Engineer: The target is ribonuclease P/MRP 14 subunit from Percomorphaceae.

Target sequence: MKPADQKDESPVYQRVVLKNASPYHYMKVCLVLENESTRLSAVELKQFIITGLKSLYGEVGAALNFDVLKYDADTLTAFLRVYSRGLVKLWSSLTLLGSYQNQACAFRVLQVSPFLLALTGNSRELQ

Starting minibinder: SSRREIRRLRRQKRRIVRKIVKVEAEEEQARANADRHGGDEEEEDEYEEELIELMEMLTEIQERLFSQ

In silico complex, binder last:
Amino acid sequence: MKPADQKDESPVYQRVVLKNASPYHYMKVCLVLENESTRLSAVELKQFIITGLKSLYGEVGAALNFDVLKYDADTLTAFLRVYSRGLVKLWSSLTLLGSYQNQACAFRVLQVSPFLLALTGNSRELQ
Amino acid sequence: SSRREIRRLRRQKRRIVRKIVKVEAEEEQARANADRHGGDEEEEDEYEEELIELMEMLTEIQERLFSQ
Repeated sequence: MKPADQKDESPVYQRVVLKNASPYHYMKVCLVLENESTRLSAVELKQFIITGLKSLYGEVGAALNFDVLKYDADTLTAFLRVYSRGLVKLWSSLTLLGSYQNQACAFRVLQVSPFLLALTGNSRELQ
Repeated sequence: SSRREIRRLRRQKRRIVRKIVKVEAEEEQARANADRHGGDEEEEDEYEEELIELMEMLTEIQERLFSQ
């Protein structure tokens, strides 16, 4: 079904995102845990992300302002907002986080955009 | 063999992330110096382009890890 269409399943974000003059960028992310029964509150999710920022960037990272705009605790899917100059710090920290409470995990970055509405649409249509 | 590929990808990921951190620190220092002496827009574009390239590499590695 997909051999000829594998290019359409390429990275879910666009190079132009980093060059946009927009003051904010938005990320749609999903936390995937080894134990699928594990749940986090929005506060626990944010604190977990902050630990990754601090681990990678020190107190500068821990002080990075970002917001959890929407969070579905059943799917562990979150919409994040961050100042554009902090996007790379947030994004790189998310990719490196690999353990939550001694269980293996990974964040999957589903979409990055300077426009919030792009994230609330179908992410497959945007990628 | 799949476990070896996963370990290789994870090592590459960590290396790229460390480079991203270094480039971010260099950009921040260069921006602070430019604020005191007037900005150099070409220099900031060079840092931004390098970060874009590194983030594209990181993204590809992460997608390959998810496909394992």

Analyst: Every structure and outcome here is a computed prediction, with no binding measurements behind it.

Engineer: The first trial is Q62R, in the binder's second helix. How does it fare?

Analyst: It underperforms the starting design in silico. Q62 hydrogen-bonds to the backbone of target F107, whereas arginine rests against target T95. Binder K13 also loses its bond to the T95 backbone, so the longer side chain may disturb its surroundings.

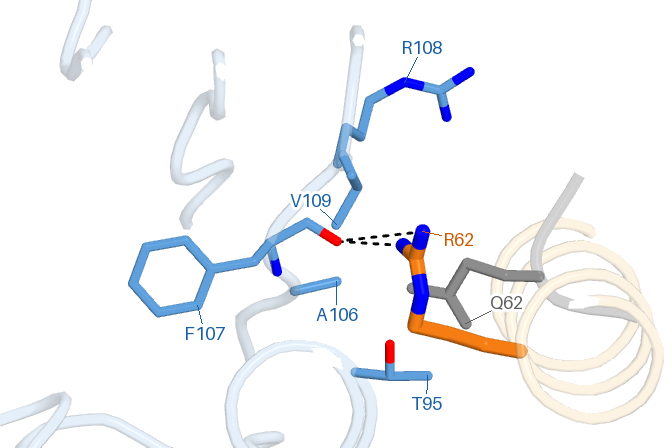
Binder Q62R near target T95 and F107, with the old side chain gray, the new one orange and target residues blue. In every panel, a dashed line is a polar contact in that particular model; only those that persist from model to model count as bonds in the text.

Engineer: What about L58N, a turn earlier?

Analyst: That is predicted to be damaging. Leucine sits against target S92 and T95. Asparagine gains a hydrogen bond to T95 but lets go of S92, suggesting that the bond doesn't repay the lost nonpolar packing.

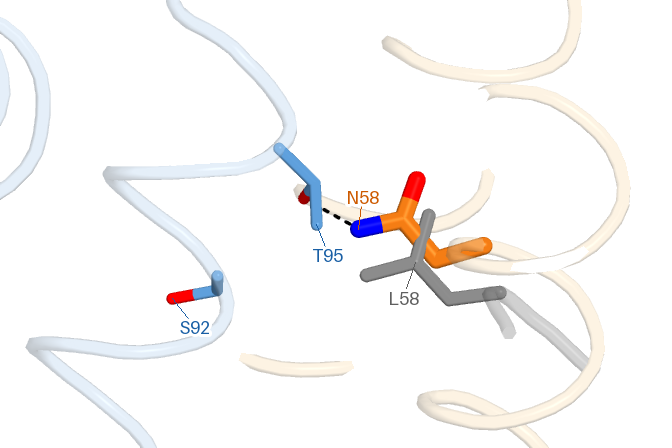
Binder L58N with target S92 and T95.

Engineer: And F66Y, near the binder's C-terminus?

Analyst: It underperforms in silico. Phenylalanine lies across target A106, F107 and R108. Tyrosine keeps R108 but trades the other two for target V32, perhaps because its hydroxyl fits poorly against that strand.

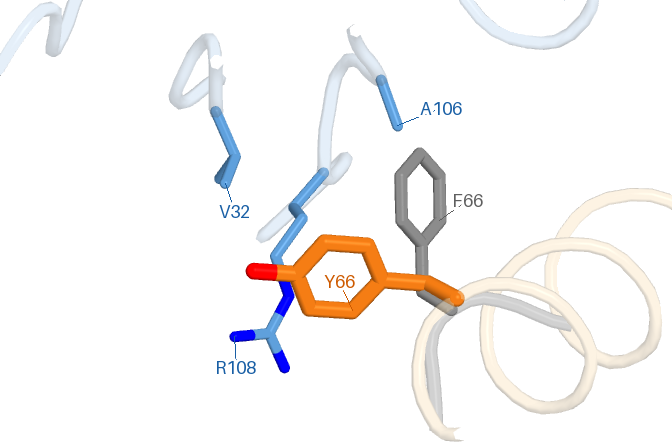
Binder F66Y with target V32, A106 and R108, the old binder laid onto the new pose.

Engineer: What does R31K do in the first helix?

Analyst: The change is predicted to be damaging. Either residue puts a positive charge near target R85, but only arginine packs against it. Lysine plausibly keeps the repulsion without the compensating contact. The salt bridge from binder E28 to target K89 also disappears.

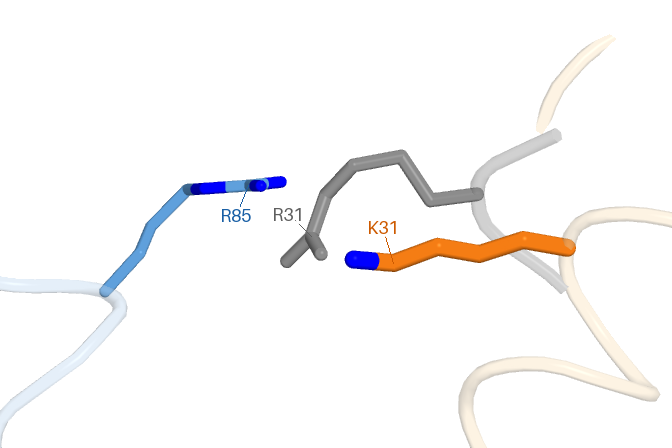
Binder R31K beside target R85.

Engineer: How about I52W, in the second helix?

Analyst: It is predicted to be tolerated, with no gain, so isoleucine stays. I52 touches target R15, L18 and K19, while tryptophan touches Q14 and L18. One patch of contact seems about as useful as the other.

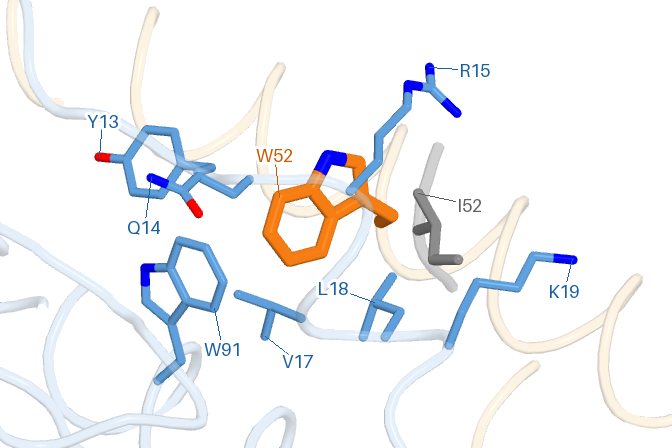
Binder I52W with target Q14, R15, L18 and K19.

Engineer: And E48H, one turn back?

Analyst: It comes out level in silico and isn't kept. Glutamate only grazes target L18 and K19, and histidine makes no lasting contact, so there is probably little to lose.

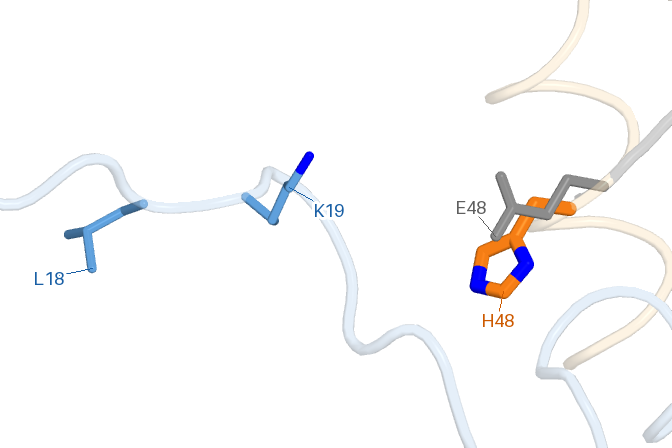
Binder E48H near target L18 and K19.

Engineer: What happens next door, with E49L?

Analyst: That underperforms badly in silico. E49 forms salt bridges with target R15 and K19. Uncharged leucine can form neither, and binder I52 slips off target R15 and L18. Losing the charge pairing with this basic stretch is a likely cause.

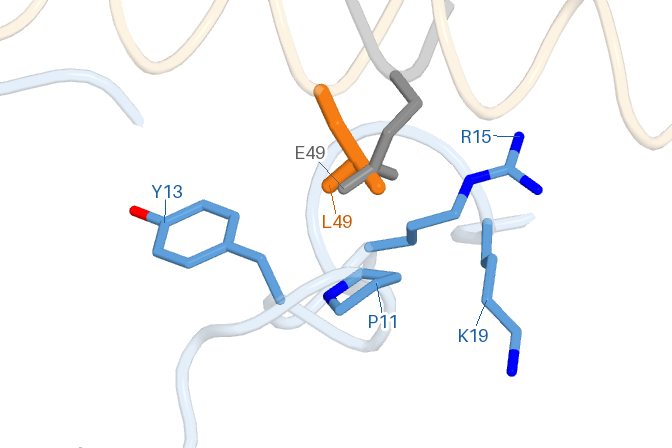
Binder E49L with target R15 and K19.

Engineer: How does I20P fare, midway along the first helix?

Analyst: It is predicted to be severely damaging. Isoleucine contacts target S92, but with proline the binder can't be placed reliably. Proline lacks the backbone hydrogen a helix needs, so it may distort the fold.

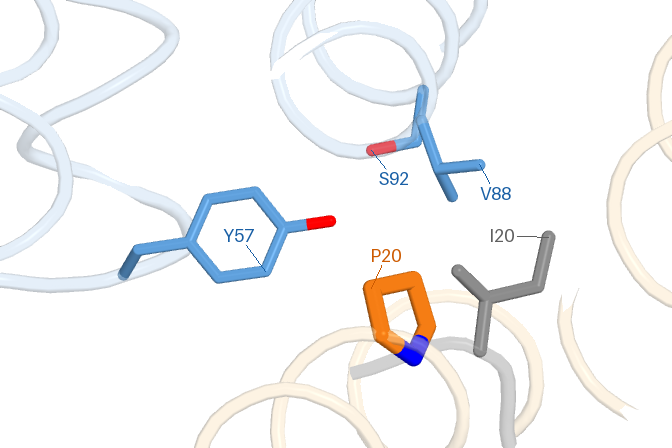
Binder I20P with target Y57, V88 and S92.

Engineer: And R14A, earlier in that helix?

Analyst: Alanine underperforms in silico. R14 merely brushes target L96, and alanine has no stable partner. Binder E49 loses target R15 and binder F66 loses target F107, but the local contacts don't explain the result.

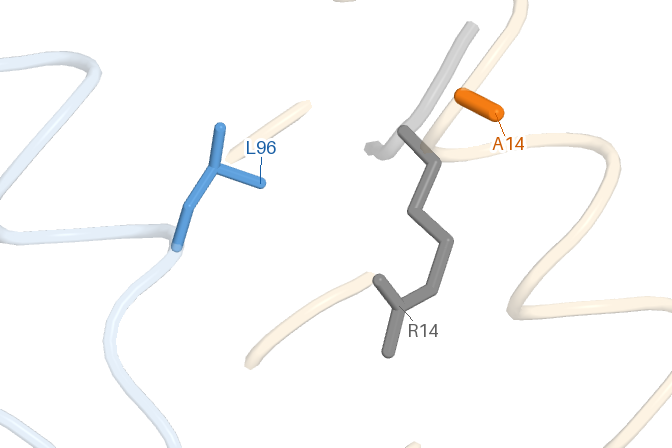
Binder R14A near target L96.

Engineer: What about reversing a charge in the second helix, with E56R?

Analyst: It outperforms the starting design in silico and becomes the incumbent. Glutamate hardly reaches target R15, and arginine holds no steady contact. Binder E49 and I52 both lose R15, so the contacts don't account for the gain. It does suggest that losing R15 alone doesn't explain E49L.

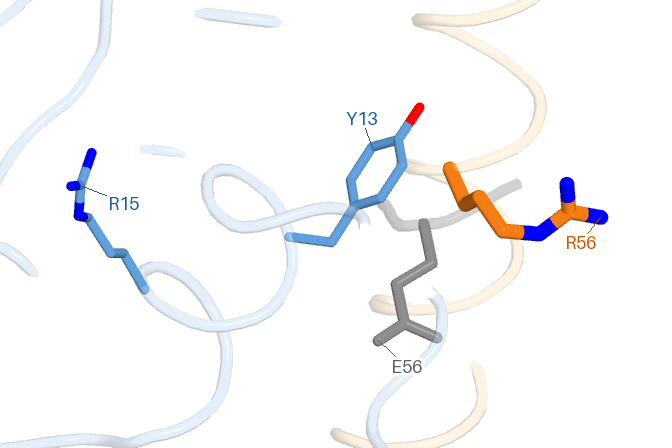
Binder E56R near target Y13 and R15.

Engineer: With R56 in place, what does V17L do?

Analyst: This change is predicted to be advantageous and is carried forward too. Valine, in the first helix, contacts target L56 and L96. Leucine keeps both and also reaches target S92. Its extra carbon probably fills this largely nonpolar patch better, although binder K13 loses touch with L96.

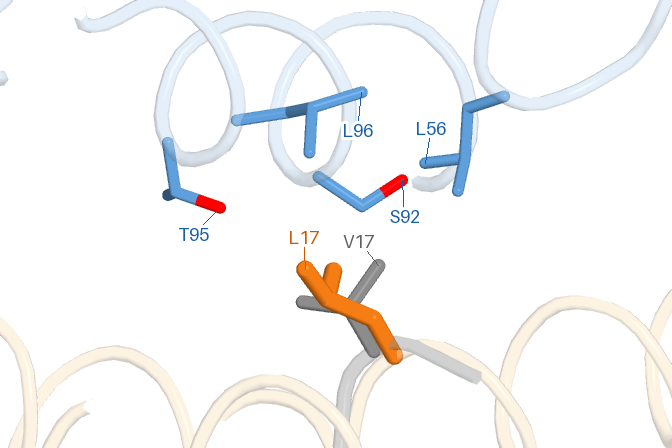
Binder V17L among target L56, S92 and L96.

Engineer: How does E63W compare with that incumbent?

Analyst: It underperforms by a wide margin in silico. Tryptophan leans on target R108 but can't replace glutamate's salt bridge to it. The binder shifts, gaining some contacts while its K13 loses the target T95 backbone and its E28 loses target K89. The charge pair may help hold the binder in register.

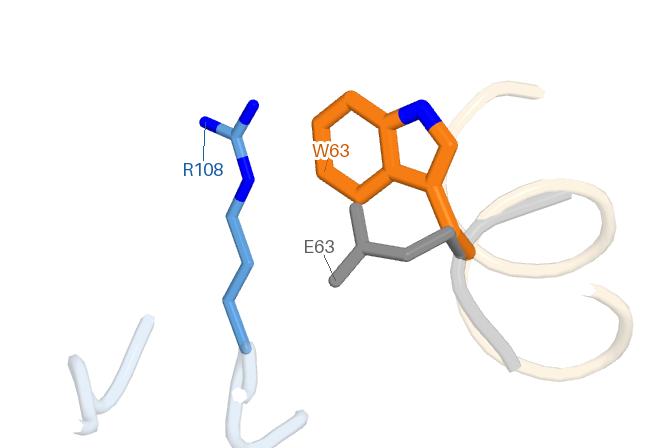
Binder E63W with target R108, the old binder laid onto the new pose.

Engineer: And M55L, in the middle of the second helix?

Analyst: It is predicted to be highly damaging. Both residues contact target V88 and W91, and leucine adds S92. However, binder L58 loses target S92 and binder Q62 loses target T95. Branched leucine may seat the helix differently from flexible methionine, though the size of the penalty isn't obvious from the contacts.

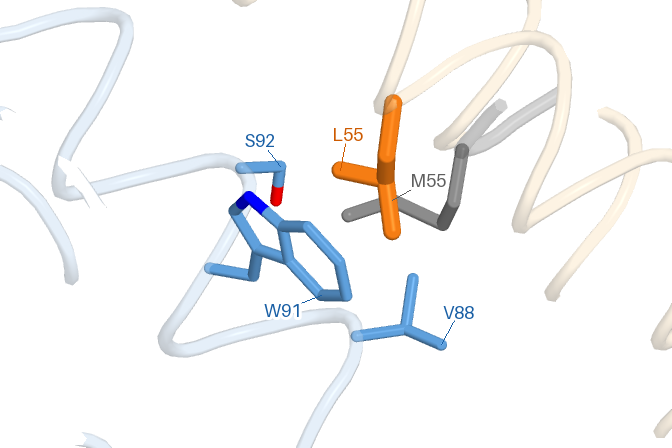
Binder M55L with target V88, W91 and S92.

Engineer: What does Q62R do on this incumbent?

Analyst: Here it underperforms sharply in silico. Q62 now lies against target T95. Arginine hydrogen-bonds to that residue's backbone, but binder T59 comes away from target W91. Both trials suggest that arginine is too long or too charged for this spot.

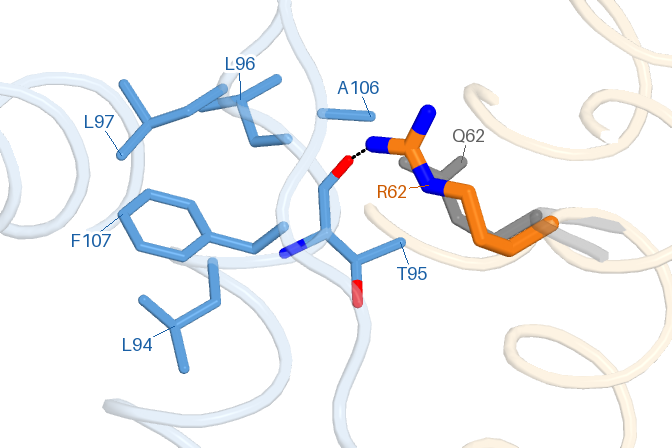
Binder Q62R with target T95, L96 and F107.

Engineer: How about H37S, at the end of the first helix?

Analyst: It is neutral in silico, and the incumbent stands. Neither residue has a persistent contact with the target, which probably explains the indifference.

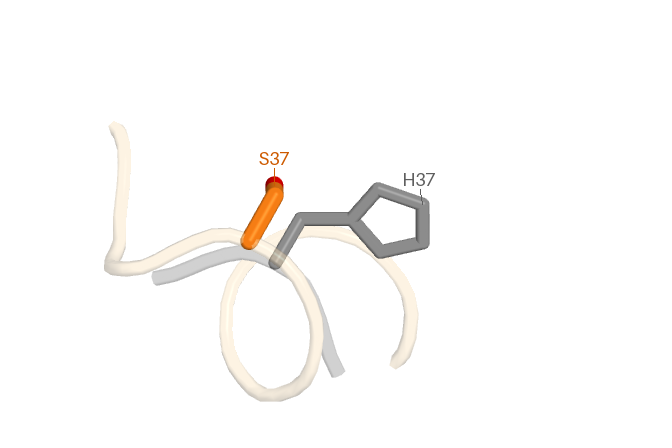
Binder H37S, with no target residue close enough to draw.

Engineer: And V21Q, in the same helix?

Analyst: Glutamine is predicted to be very damaging. Valine nestles against target L56 and Y57, whereas glutamine only skims L56. The binder moves, and its E28, T59 and F66 lose target K89, W91 and F107, respectively. A longer, polar side chain appears ill suited to this hydrophobic patch.

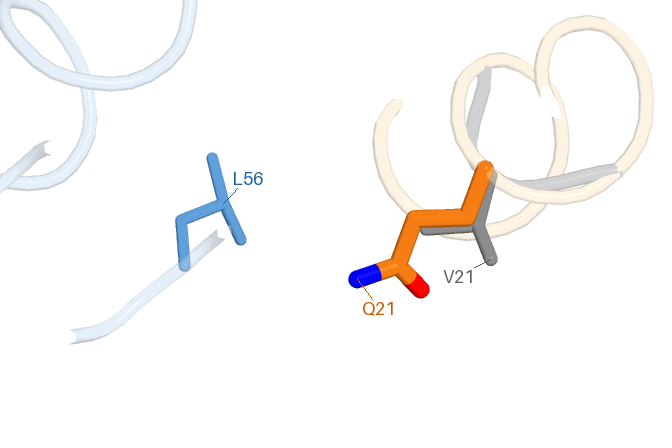
Binder V21Q with target L56, the old binder laid onto the new pose.

Engineer: What about E24D, a turn further on?

Analyst: That is predicted to be tolerated, but brings no gain and isn't adopted. The shorter aspartate gives up packing against target Y57 and V88 yet keeps the salt bridge to target K89, suggesting that charge matters more than length.

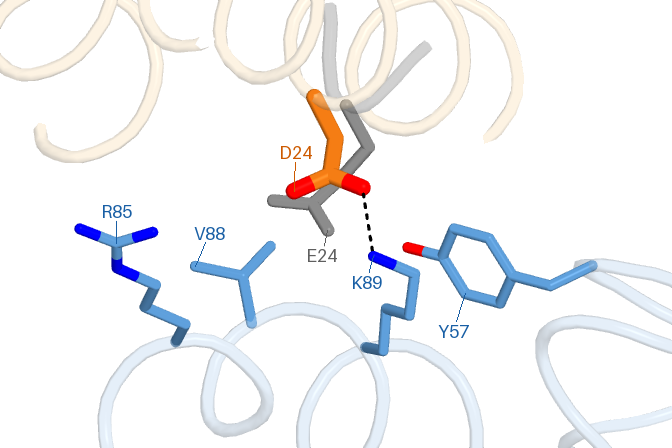
Binder E24D with target Y57, V88 and K89.

Engineer: Which design is best overall?

Analyst: The one carrying E56R and V17L. It far outperforms the start in silico, and its interface is predicted with confidence.

Final sequence: SSRREIRRLRRQKRRILRKIVKVEAEEEQARANADRHGGDEEEEDEYEEELIELMRMLTEIQERLFSQ

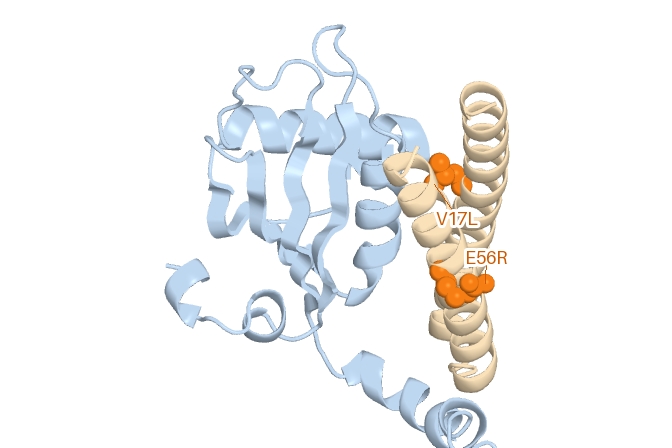
The final complex, with the target pale blue, the binder pale orange and the changed side chains, L17 and R56, as orange spheres.

Engineer: So what does this target want from a binder?

Analyst: The predictions favor a closely fitted nonpolar center. Binder L17 and V21 cover target L56, Y57 and L96, while binder M55, L58 and T59 cover target V88, W91, S92 and T95. Binder F66 lies on the target strand from A106 to R108.

Around that center, they favor acids facing the target's bases: binder E63 for R108, and binder E28 plus either glutamate or aspartate at 24 for K89. Binder K13 and Q62 meet target T95, and binder R31 packs against target R85. The binder's R14, E49 and R56 are also preferred to the alternatives tried, though none has a steady contact in the final interface.

On the binder, the predictions argue against polar amides at 21 and 58, proline at 20, arginine at 62, and hydrophobic replacements for the acids at 49 and 63. Even the conservative M55L, F66Y and R31K are disfavored, so side-chain shape appears to matter as well as chemical class.